# A minibinder against a bacterial polyketide cyclase/dehydrase

Target, a bacterial polyketide cyclase/dehydrase: MGCFNSVVVDAPVNRVWGALRNFHDMSWAADEVECEPVGAYAGNQIGAKRIINGTFYETLVGLDDQARIMRYRIDVGTDSASKDNVQEFVGEIRAVPITEDNTTLVVWTTSWEPSTGAVAEPGDAVYQAMLSELQRSFD

Starting minibinder: SREEAKRRLRETIKAMPEMTDEELEAEYEEVKGEVDGLTPEEDPALFLALLLHILAYEIFQRQLAQQ

Co-folded model of the target and the binder:
Amino acid sequence: MGCFNSVVVDAPVNRVWGALRNFHDMSWAADEVECEPVGAYAGNQIGAKRIINGTFYETLVGLDDQARIMRYRIDVGTDSASKDNVQEFVGEIRAVPITEDNTTLVVWTTSWEPSTGAVAEPGDAVYQAMLSELQRSFD
Amino acid sequence: SREEAKRRLRETIKAMPEMTDEELEAEYEEVKGEVDGLTPEEDPALFLALLLHILAYEIFQRQLAQQ
Repeated sequence: MGCFNSVVVDAPVNRVWGALRNFHDMSWAADEVECEPVGAYAGNQIGAKRIINGTFYETLVGLDDQARIMRYRIDVGTDSASKDNVQEFVGEIRAVPITEDNTTLVVWTTSWEPSTGAVAEPGDAVYQAMLSELQRSFD
Repeated sequence: SREEAKRRLRETIKAMPEMTDEELEAEYEEVKGEVDGLTPEEDPALFLALLLHILAYEIFQRQLAQQ
């Protein structure tokens, strides 16, 4: 199960990737998106952890600067950056150059385990809105 | 309005530890209906979509804890 969302950002790929590649830096998002870095790793190191709005505990699980791909998981079953977790939700953000006009396609995909019927799912809305904020941050 | 959505997001996060499962699910369904009625470009869309995501995550966390 999962979502696929994308946006064109009016900026060169290295500027867009520069904004995305630090797992601890969500400054491109709206001011109500709060990011607290936790743990021993820096935002460009595998194992980096963050807390979003005091509720989402996330871990960086892949960062490929050559391909411009970031992969993370949403940690479930823990309110601590140091706790073991059940990997139910994984996300991937990829920045792809559009060489024709020197802009960037940003692709955000998510996947999760099938619902047990009781699991609420946010759908595409949060990713569409977050990508709009990324786009606006380069206006 | 955007200011109302911002306030609602912040207040819900603050209140969420004290909400019952029934209250949480009801709020999720209400916010889902509001989000389904918006396009991503509309002023409150980010804050309501983020709120919906936070509510979904809390419901999932509680369901997992019951296992």

All structures, and all judgments of whether an edit strengthened, weakened or preserved binding, were computed rather than measured.

## Helix 3 and the adjoining helix 2

In silico, the affinity of the L46S+A56L mutant declined relative to the starting design, the first template. In binder helix 3, Leu46 had rested against target Ala30, Ala129, Met130 and Glu133, and Ala56 against target Ala120 and Glu121. The mutant could not be placed reliably on the target. Serine may have been too polar for its patch, or leucine too bulky.

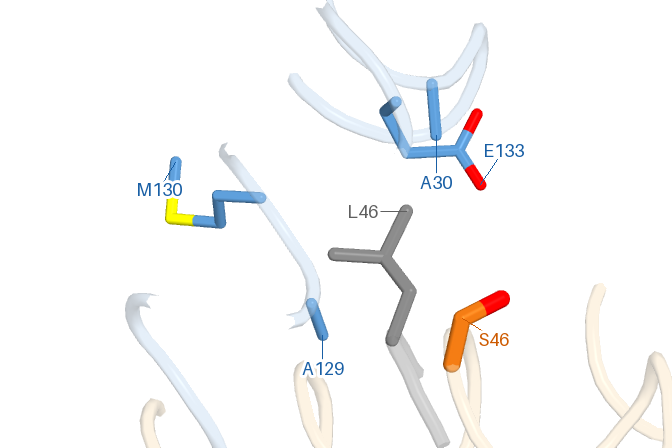
L46S beside target Ala30, Ala129, Met130 and Glu133, with the old side chain gray, the new one orange and target residues blue. Here and below, any dashes link polar atoms that lie close in one sampled model; the text follows the consensus of the predictions, so the two can differ.

After Y28Q+L50Y, the binder was predicted to lose affinity relative to the template. Its Tyr28, in helix 2, had touched target Ala120 and hydrogen-bonded to the Glu121 backbone, while its Leu50, in helix 3, had grazed target Glu32, Val33, Asn53, Phe56 and Val126. No dependable binding geometry emerged, and either removing one ring or adding the other could have been responsible.

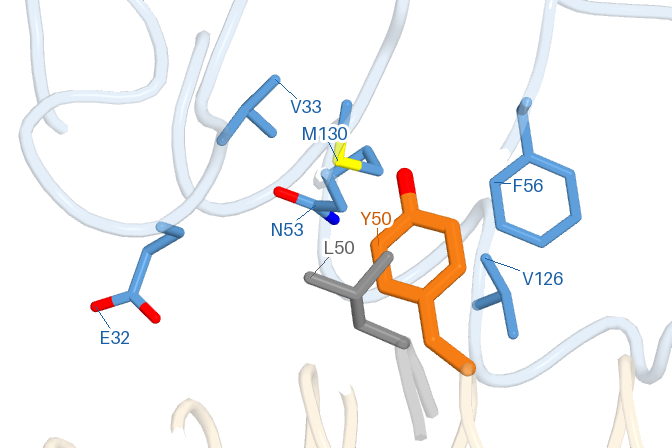
L50Y among target Glu32, Val33, Asn53, Phe56 and Val126.

The computed effect of A49E+Q63W on binding was negative. Along binder helix 3, Ala49 had sat against target Ala125 and Val126, and Gln63 had hydrogen-bonded to the backbone of target Val119. The new complex was uncertain. A carboxylate facing nonpolar side chains was a plausible liability, but so was the replacement of the hydrogen-bonding amide.

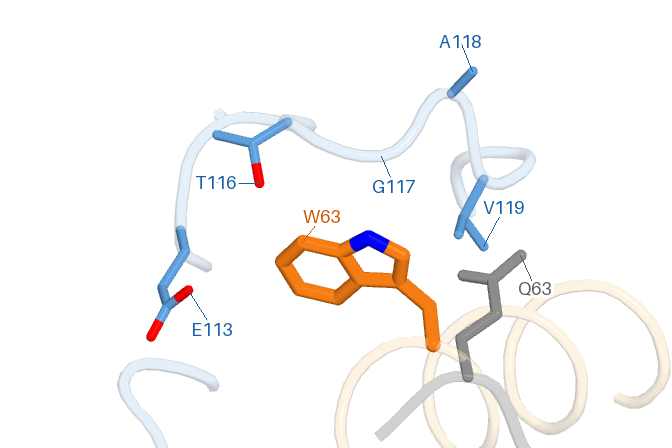
Q63W near target Thr116, Gly117, Ala118 and Val119.

For H53M, the predicted outcome was essentially unchanged affinity, and the template was retained. Midway along binder helix 3, methionine kept histidine's contacts with target Phe56 and Val126 but not Pro122. Binder Ala56 also left target Glu121, and binder Gln61 lost its hydrogen bond to the target Gly77 backbone. A flexible nonpolar chain apparently filled the site about as well as the ring.

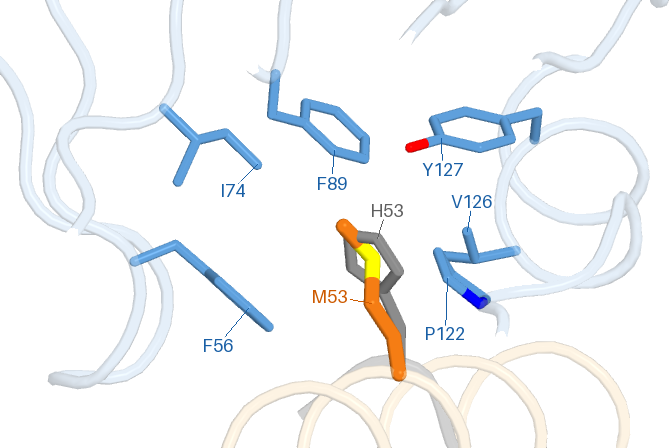
H53M near target Phe56, Pro122, Val126 and Tyr127.

In the model, the affinity of the Y28F+L46V mutant improved greatly, and it became the template. Binder Phe28 gave up tyrosine's hydrogen bond but lay against target Ala120, Glu121 and Pro122. The shorter Val46 kept target Ala30 and Ala129 while releasing Met130 and Glu133. The backbone of binder Glu41 gained a hydrogen bond to target Arg136, although binder Ala56 and Gln61 lost the same contacts as in the preceding mutant. Both smaller side chains may have eased the fit, but their contributions could not be separated.

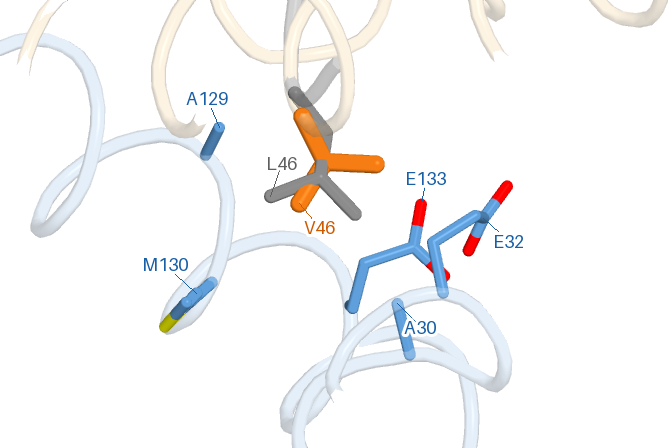
L46V beside target Ala30, Ala129, Met130 and Glu133.

## The start of helix 3 and the preceding loop

After F47P, the binder was expected to show a large gain in affinity, and this edit joined Y28F+L46V in the template. Proline touched target Glu32, as phenylalanine had. The new contacts lay nearby: binder Val46 reached target Glu133, and binder Leu50 and Ile54 both met target Asn53. Proline is often tolerated in the first turn of a helix, and removing the bulky phenyl group may have let helix 3 settle closer.

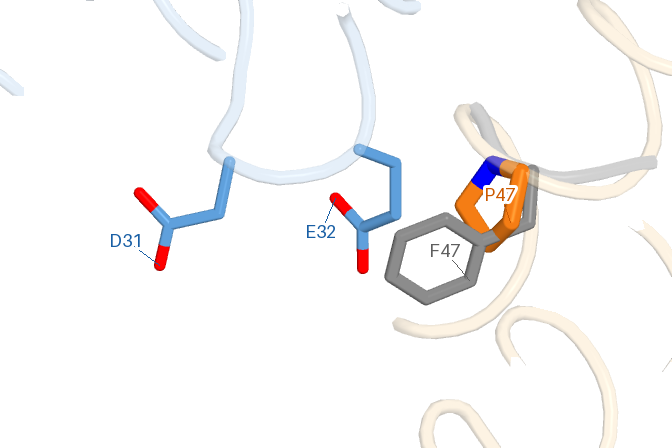
F47P beside target Asp31 and Glu32.

The modelled effect of E41K on binding was neutral, so the edit was not kept. This binder loop residue preserved its backbone hydrogen bond to target Arg136, and lysine added a hydrogen bond to target Gln135. An interaction made through the main chain can survive a charge reversal, which may explain the tolerance.

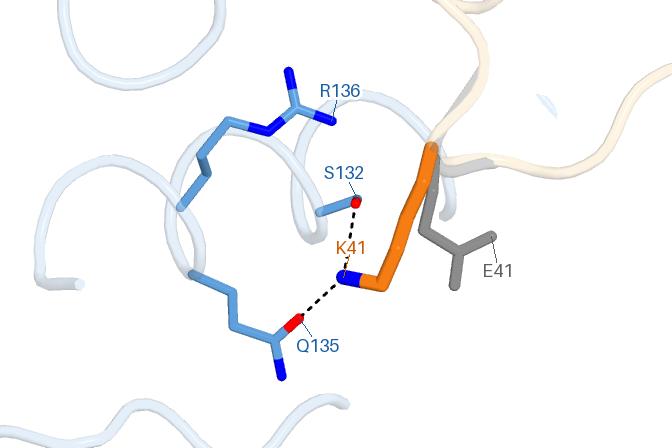
E41K near target Ser132, Gln135 and Arg136.

## The nonpolar face of helices 2 and 3

For P47H+Y57M, the prediction was a large loss of affinity. Binder His47 added a hydrogen bond to target Glu32. Farther along helix 3, Tyr57 had covered target Thr55, Phe56 and Ile74, whereas methionine kept Phe56 and turned to Val76, Phe89 and Pro122. The end of that helix gained contacts with target Val76 and Thr116, but binder Lys6 left target Glu32, and binder Phe28 left target Glu121 and Pro122. This suggested a less favorable seating, which either edit might have caused.

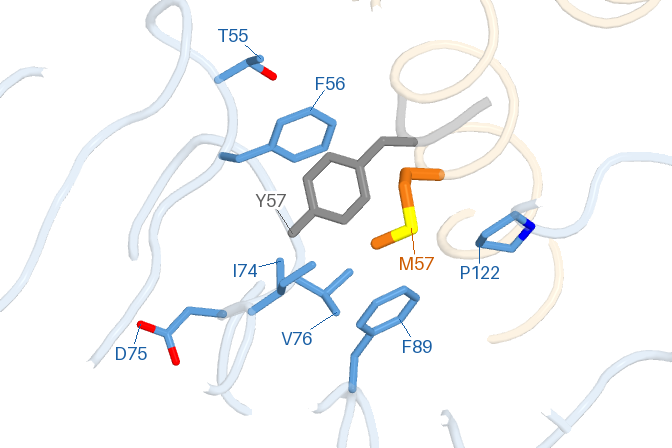
Y57M among target Thr55, Phe56, Ile74, Val76, Phe89 and Pro122.

In silico, the affinity of the L50G mutant fell far below the template's. Binder Leu50 had been nestled against target Val33, Asn53 and Val126, and without it no trustworthy bound arrangement was found. Glycine probably both left a cavity and destabilized helix 3.

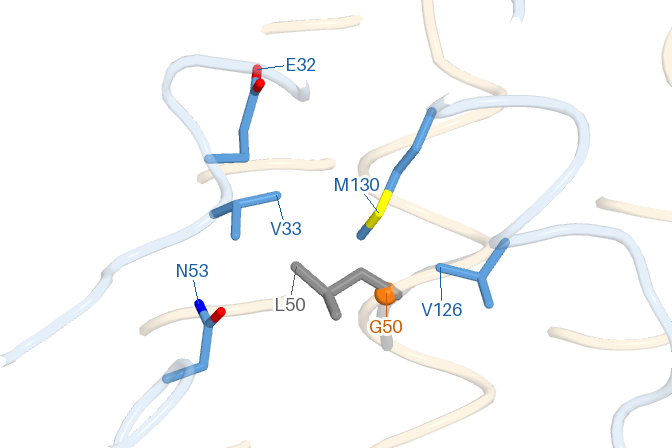
L50G, laid onto the template's pose, near target Val33, Asn53 and Val126.

After I59Y, the binder was computed to lose affinity. Late in helix 3, Ile59 had pressed against target Ala120, which tyrosine only brushed. Binder Phe60 gained target Val119, but binder Phe28 lost target Pro122. The long aromatic side chain seemed to fit this target loop less well than a compact aliphatic one.

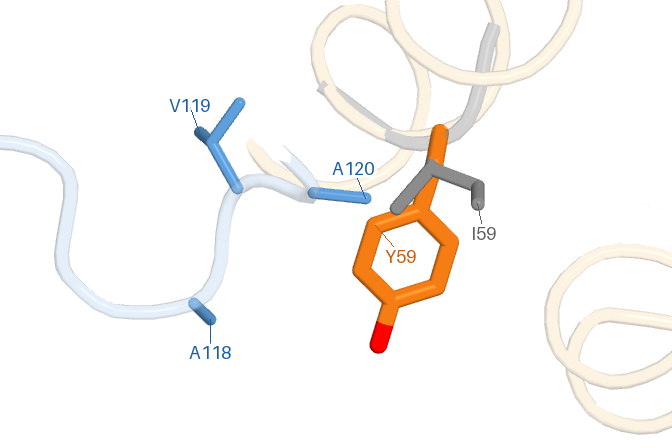
I59Y beside target Ala118, Val119 and Ala120.

The predicted effect of F28I on binding was negative. Binder Phe28 had spanned target Ala120, Glu121 and Pro122, whereas isoleucine made no lasting contact. Binder Leu50, Leu52 and His53 also lost their packing against target Asn53, Pro122 and Tyr127, respectively, although binder Phe60 gained target Val119. Isoleucine probably lacked the reach to bridge from helix 2 to the target.

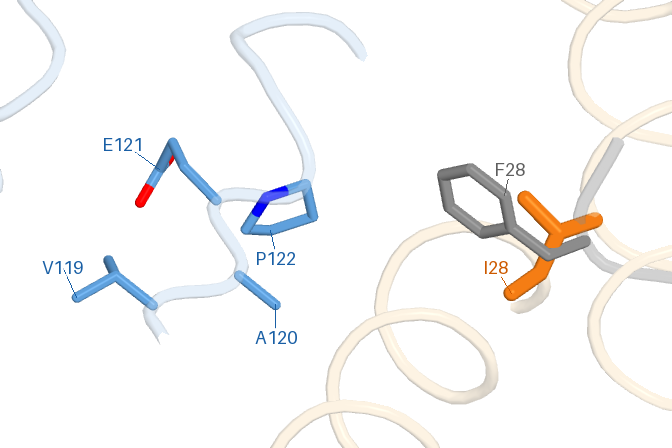
F28I opposite target Ala120, Glu121 and Pro122.

For L52I+Y57E, the computed outcome was a large loss of affinity. Binder Ile52 touched target Pro122 just as leucine had, while Glu57 kept target Thr55 and Phe56 but lost Ile74. Binder Phe60 left target Phe89, and binder Leu50 gained target Glu32. Putting a charge on a largely nonpolar surface seemed the likelier cause, though neither edit was tested alone.

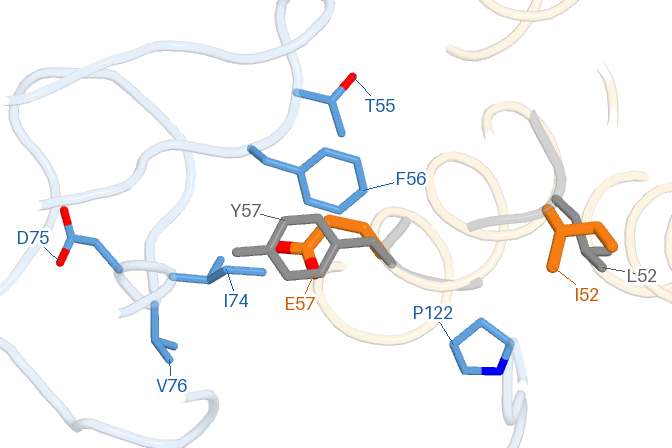
L52I+Y57E near target Thr55, Phe56, Ile74 and Pro122.

## Helix 1 and the edges of the interface

In the model, the affinity of the K6M mutant declined sharply. In binder helix 1, methionine still lay against target Glu32. Binder Arg2 and Tyr57 gained packing against target Glu32 and Phe89, respectively, while binder Ile54 lost target Asn53. These contacts did not readily explain so large a drop. Lysine's positive charge may have complemented this acidic part of the target even without a salt bridge.

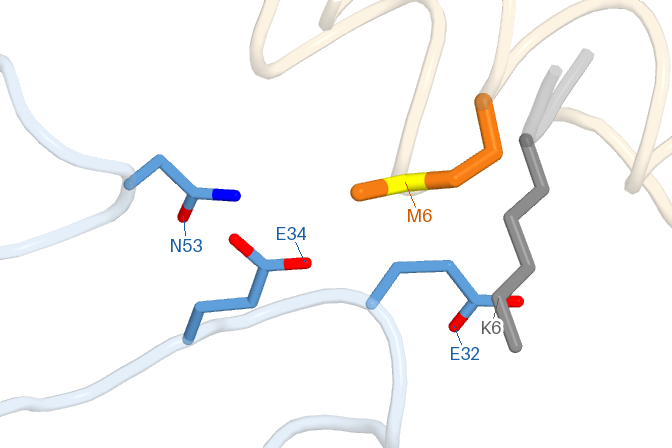
K6M near target Glu32, Glu34 and Asn53.

After R2Y+F60R, the binder was predicted to bind far more weakly than the template. Its Arg2, in helix 1, had formed salt bridges with target Glu32 and Glu133 despite the nearby positive charge of target Arg136; tyrosine merely skimmed Glu32. In helix 3, Arg60 traded phenylalanine's contacts with target Gln87 and Phe89 for a salt bridge to Glu88. Binder Lys6, Val46 and Leu50 lost target Glu32, Glu133 and Val33, respectively. Removing charge from helix 1 was again a plausible cause, but F60R could have contributed.

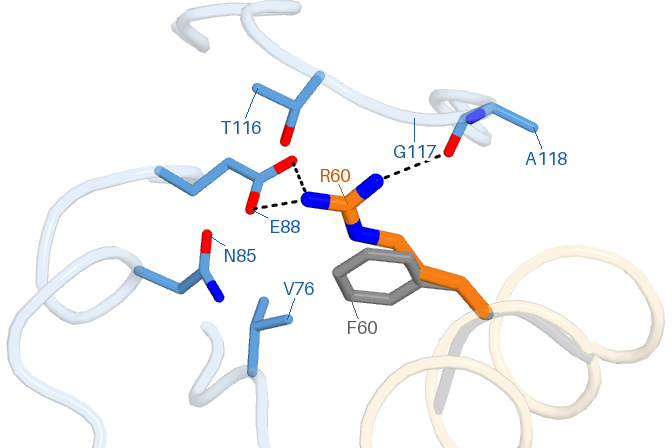
F60R, with the template binder laid onto the new pose, near target Val76, Asn85, Glu88 and Thr116.

The computed effect of F60N on binding was neutral, and the template stood. Binder Asn60 left target Gln87 and Phe89 for Ala118 and Ala120, and hydrogen-bonded to the backbone of target Val119 and Ala120. These interactions apparently compensated for the lost aromatic packing.

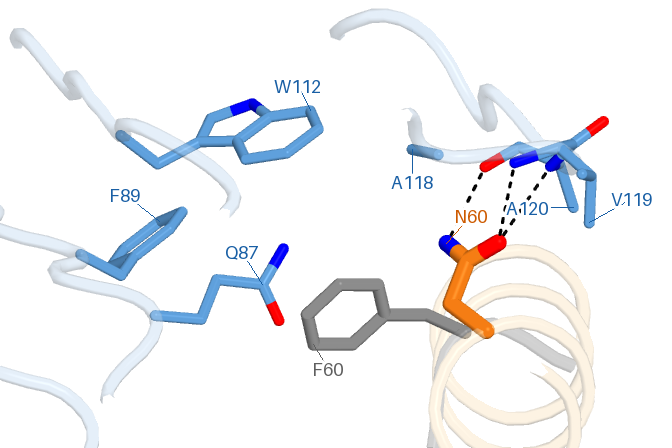
F60N among target Gln87, Phe89, Ala118, Val119 and Ala120.

For F28V, the predicted outcome was a loss of affinity. Like isoleucine, valine made no persistent contact with the target. Binder Leu50, Leu52 and Ala56 also parted from target Asn53, Pro122 and Ala120, respectively. Together, the two branched replacements suggested that the ring both reached the target loop and helped keep helix 3 seated.

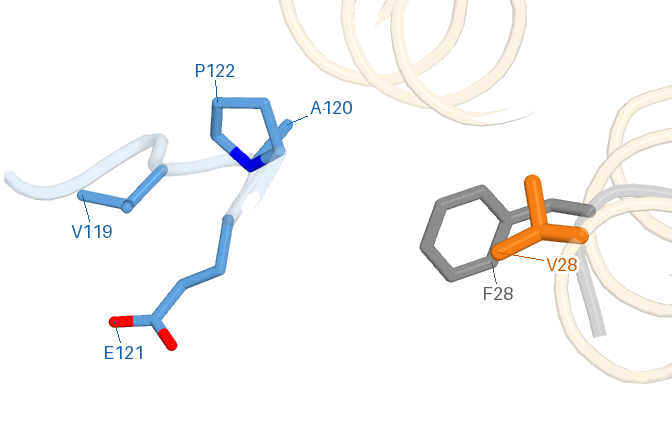
F28V opposite target Ala120, Glu121 and Pro122.

In silico, the P40W mutant had lower affinity than the template. In the binder loop, tryptophan touched target Gln128 as proline had, gaining no partner for its bulk, while binder Phe28 lost target Glu121. The contacts explained little; proline's rigidity may have helped shape the loop.

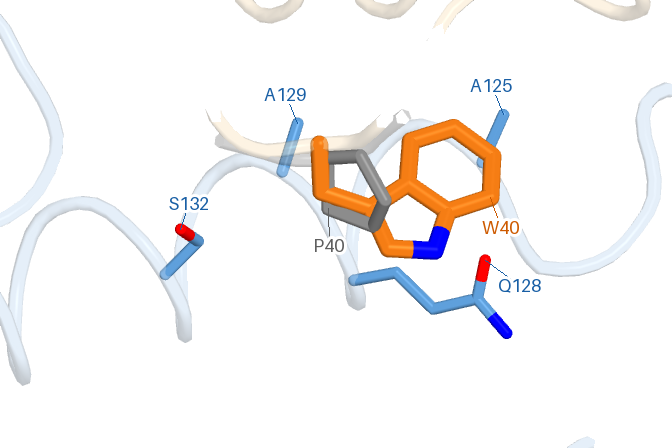
P40W near target Ala125, Gln128, Ala129 and Ser132.

## The interface as a whole

The best design carried Y28F+L46V+F47P and was predicted to bind far better than the starting design, in a confidently modelled complex.

Final minibinder: SREEAKRRLRETIKAMPEMTDEELEAEFEEVKGEVDGLTPEEDPAVPLALLLHILAYEIFQRQLAQQ

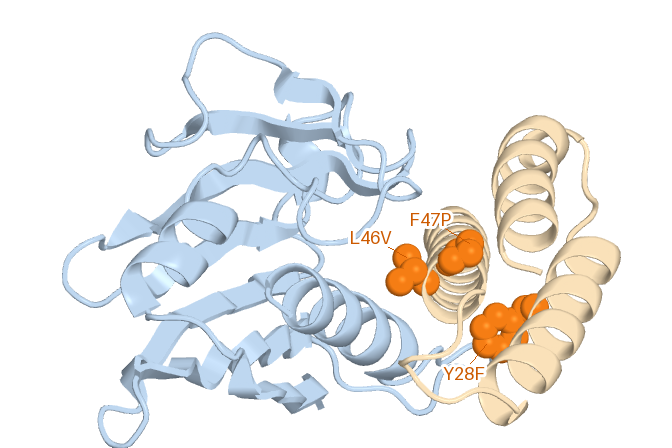
The final complex, with the target pale blue, the binder pale orange and the side chains changed by Y28F+L46V+F47P as orange spheres.

The predictions favored a largely nonpolar face on binder helix 3: leucine at 50 against target Val33, Asn53 and Val126, probably supported by tyrosine at 57 over target Thr55, Phe56 and Ile74. They favored a compact start to that helix, with proline at 47, and also valine at 46, which was tested only together with Y28F. The target loop from Ala120 to Pro122 was best matched by phenylalanine at binder position 28 and isoleucine at 59. The acidic region around target Glu32 appeared to call for positive charge at binder position 6, and probably at 2. Binder positions 41 and 60 each tolerated different chemistry, as did 53 in the starting design.

The predictions disfavored glycine at binder position 50, methionine at 6, short branched side chains at 28, and large aromatics at 40 or 59. Paired edits cautioned, less directly, against glutamate at 49 or 57, serine at 46 and extra bulk at 50 or 56. An added hydrogen bond or salt bridge did not ensure better predicted binding, which seemed to depend more on how the whole face sat against the target.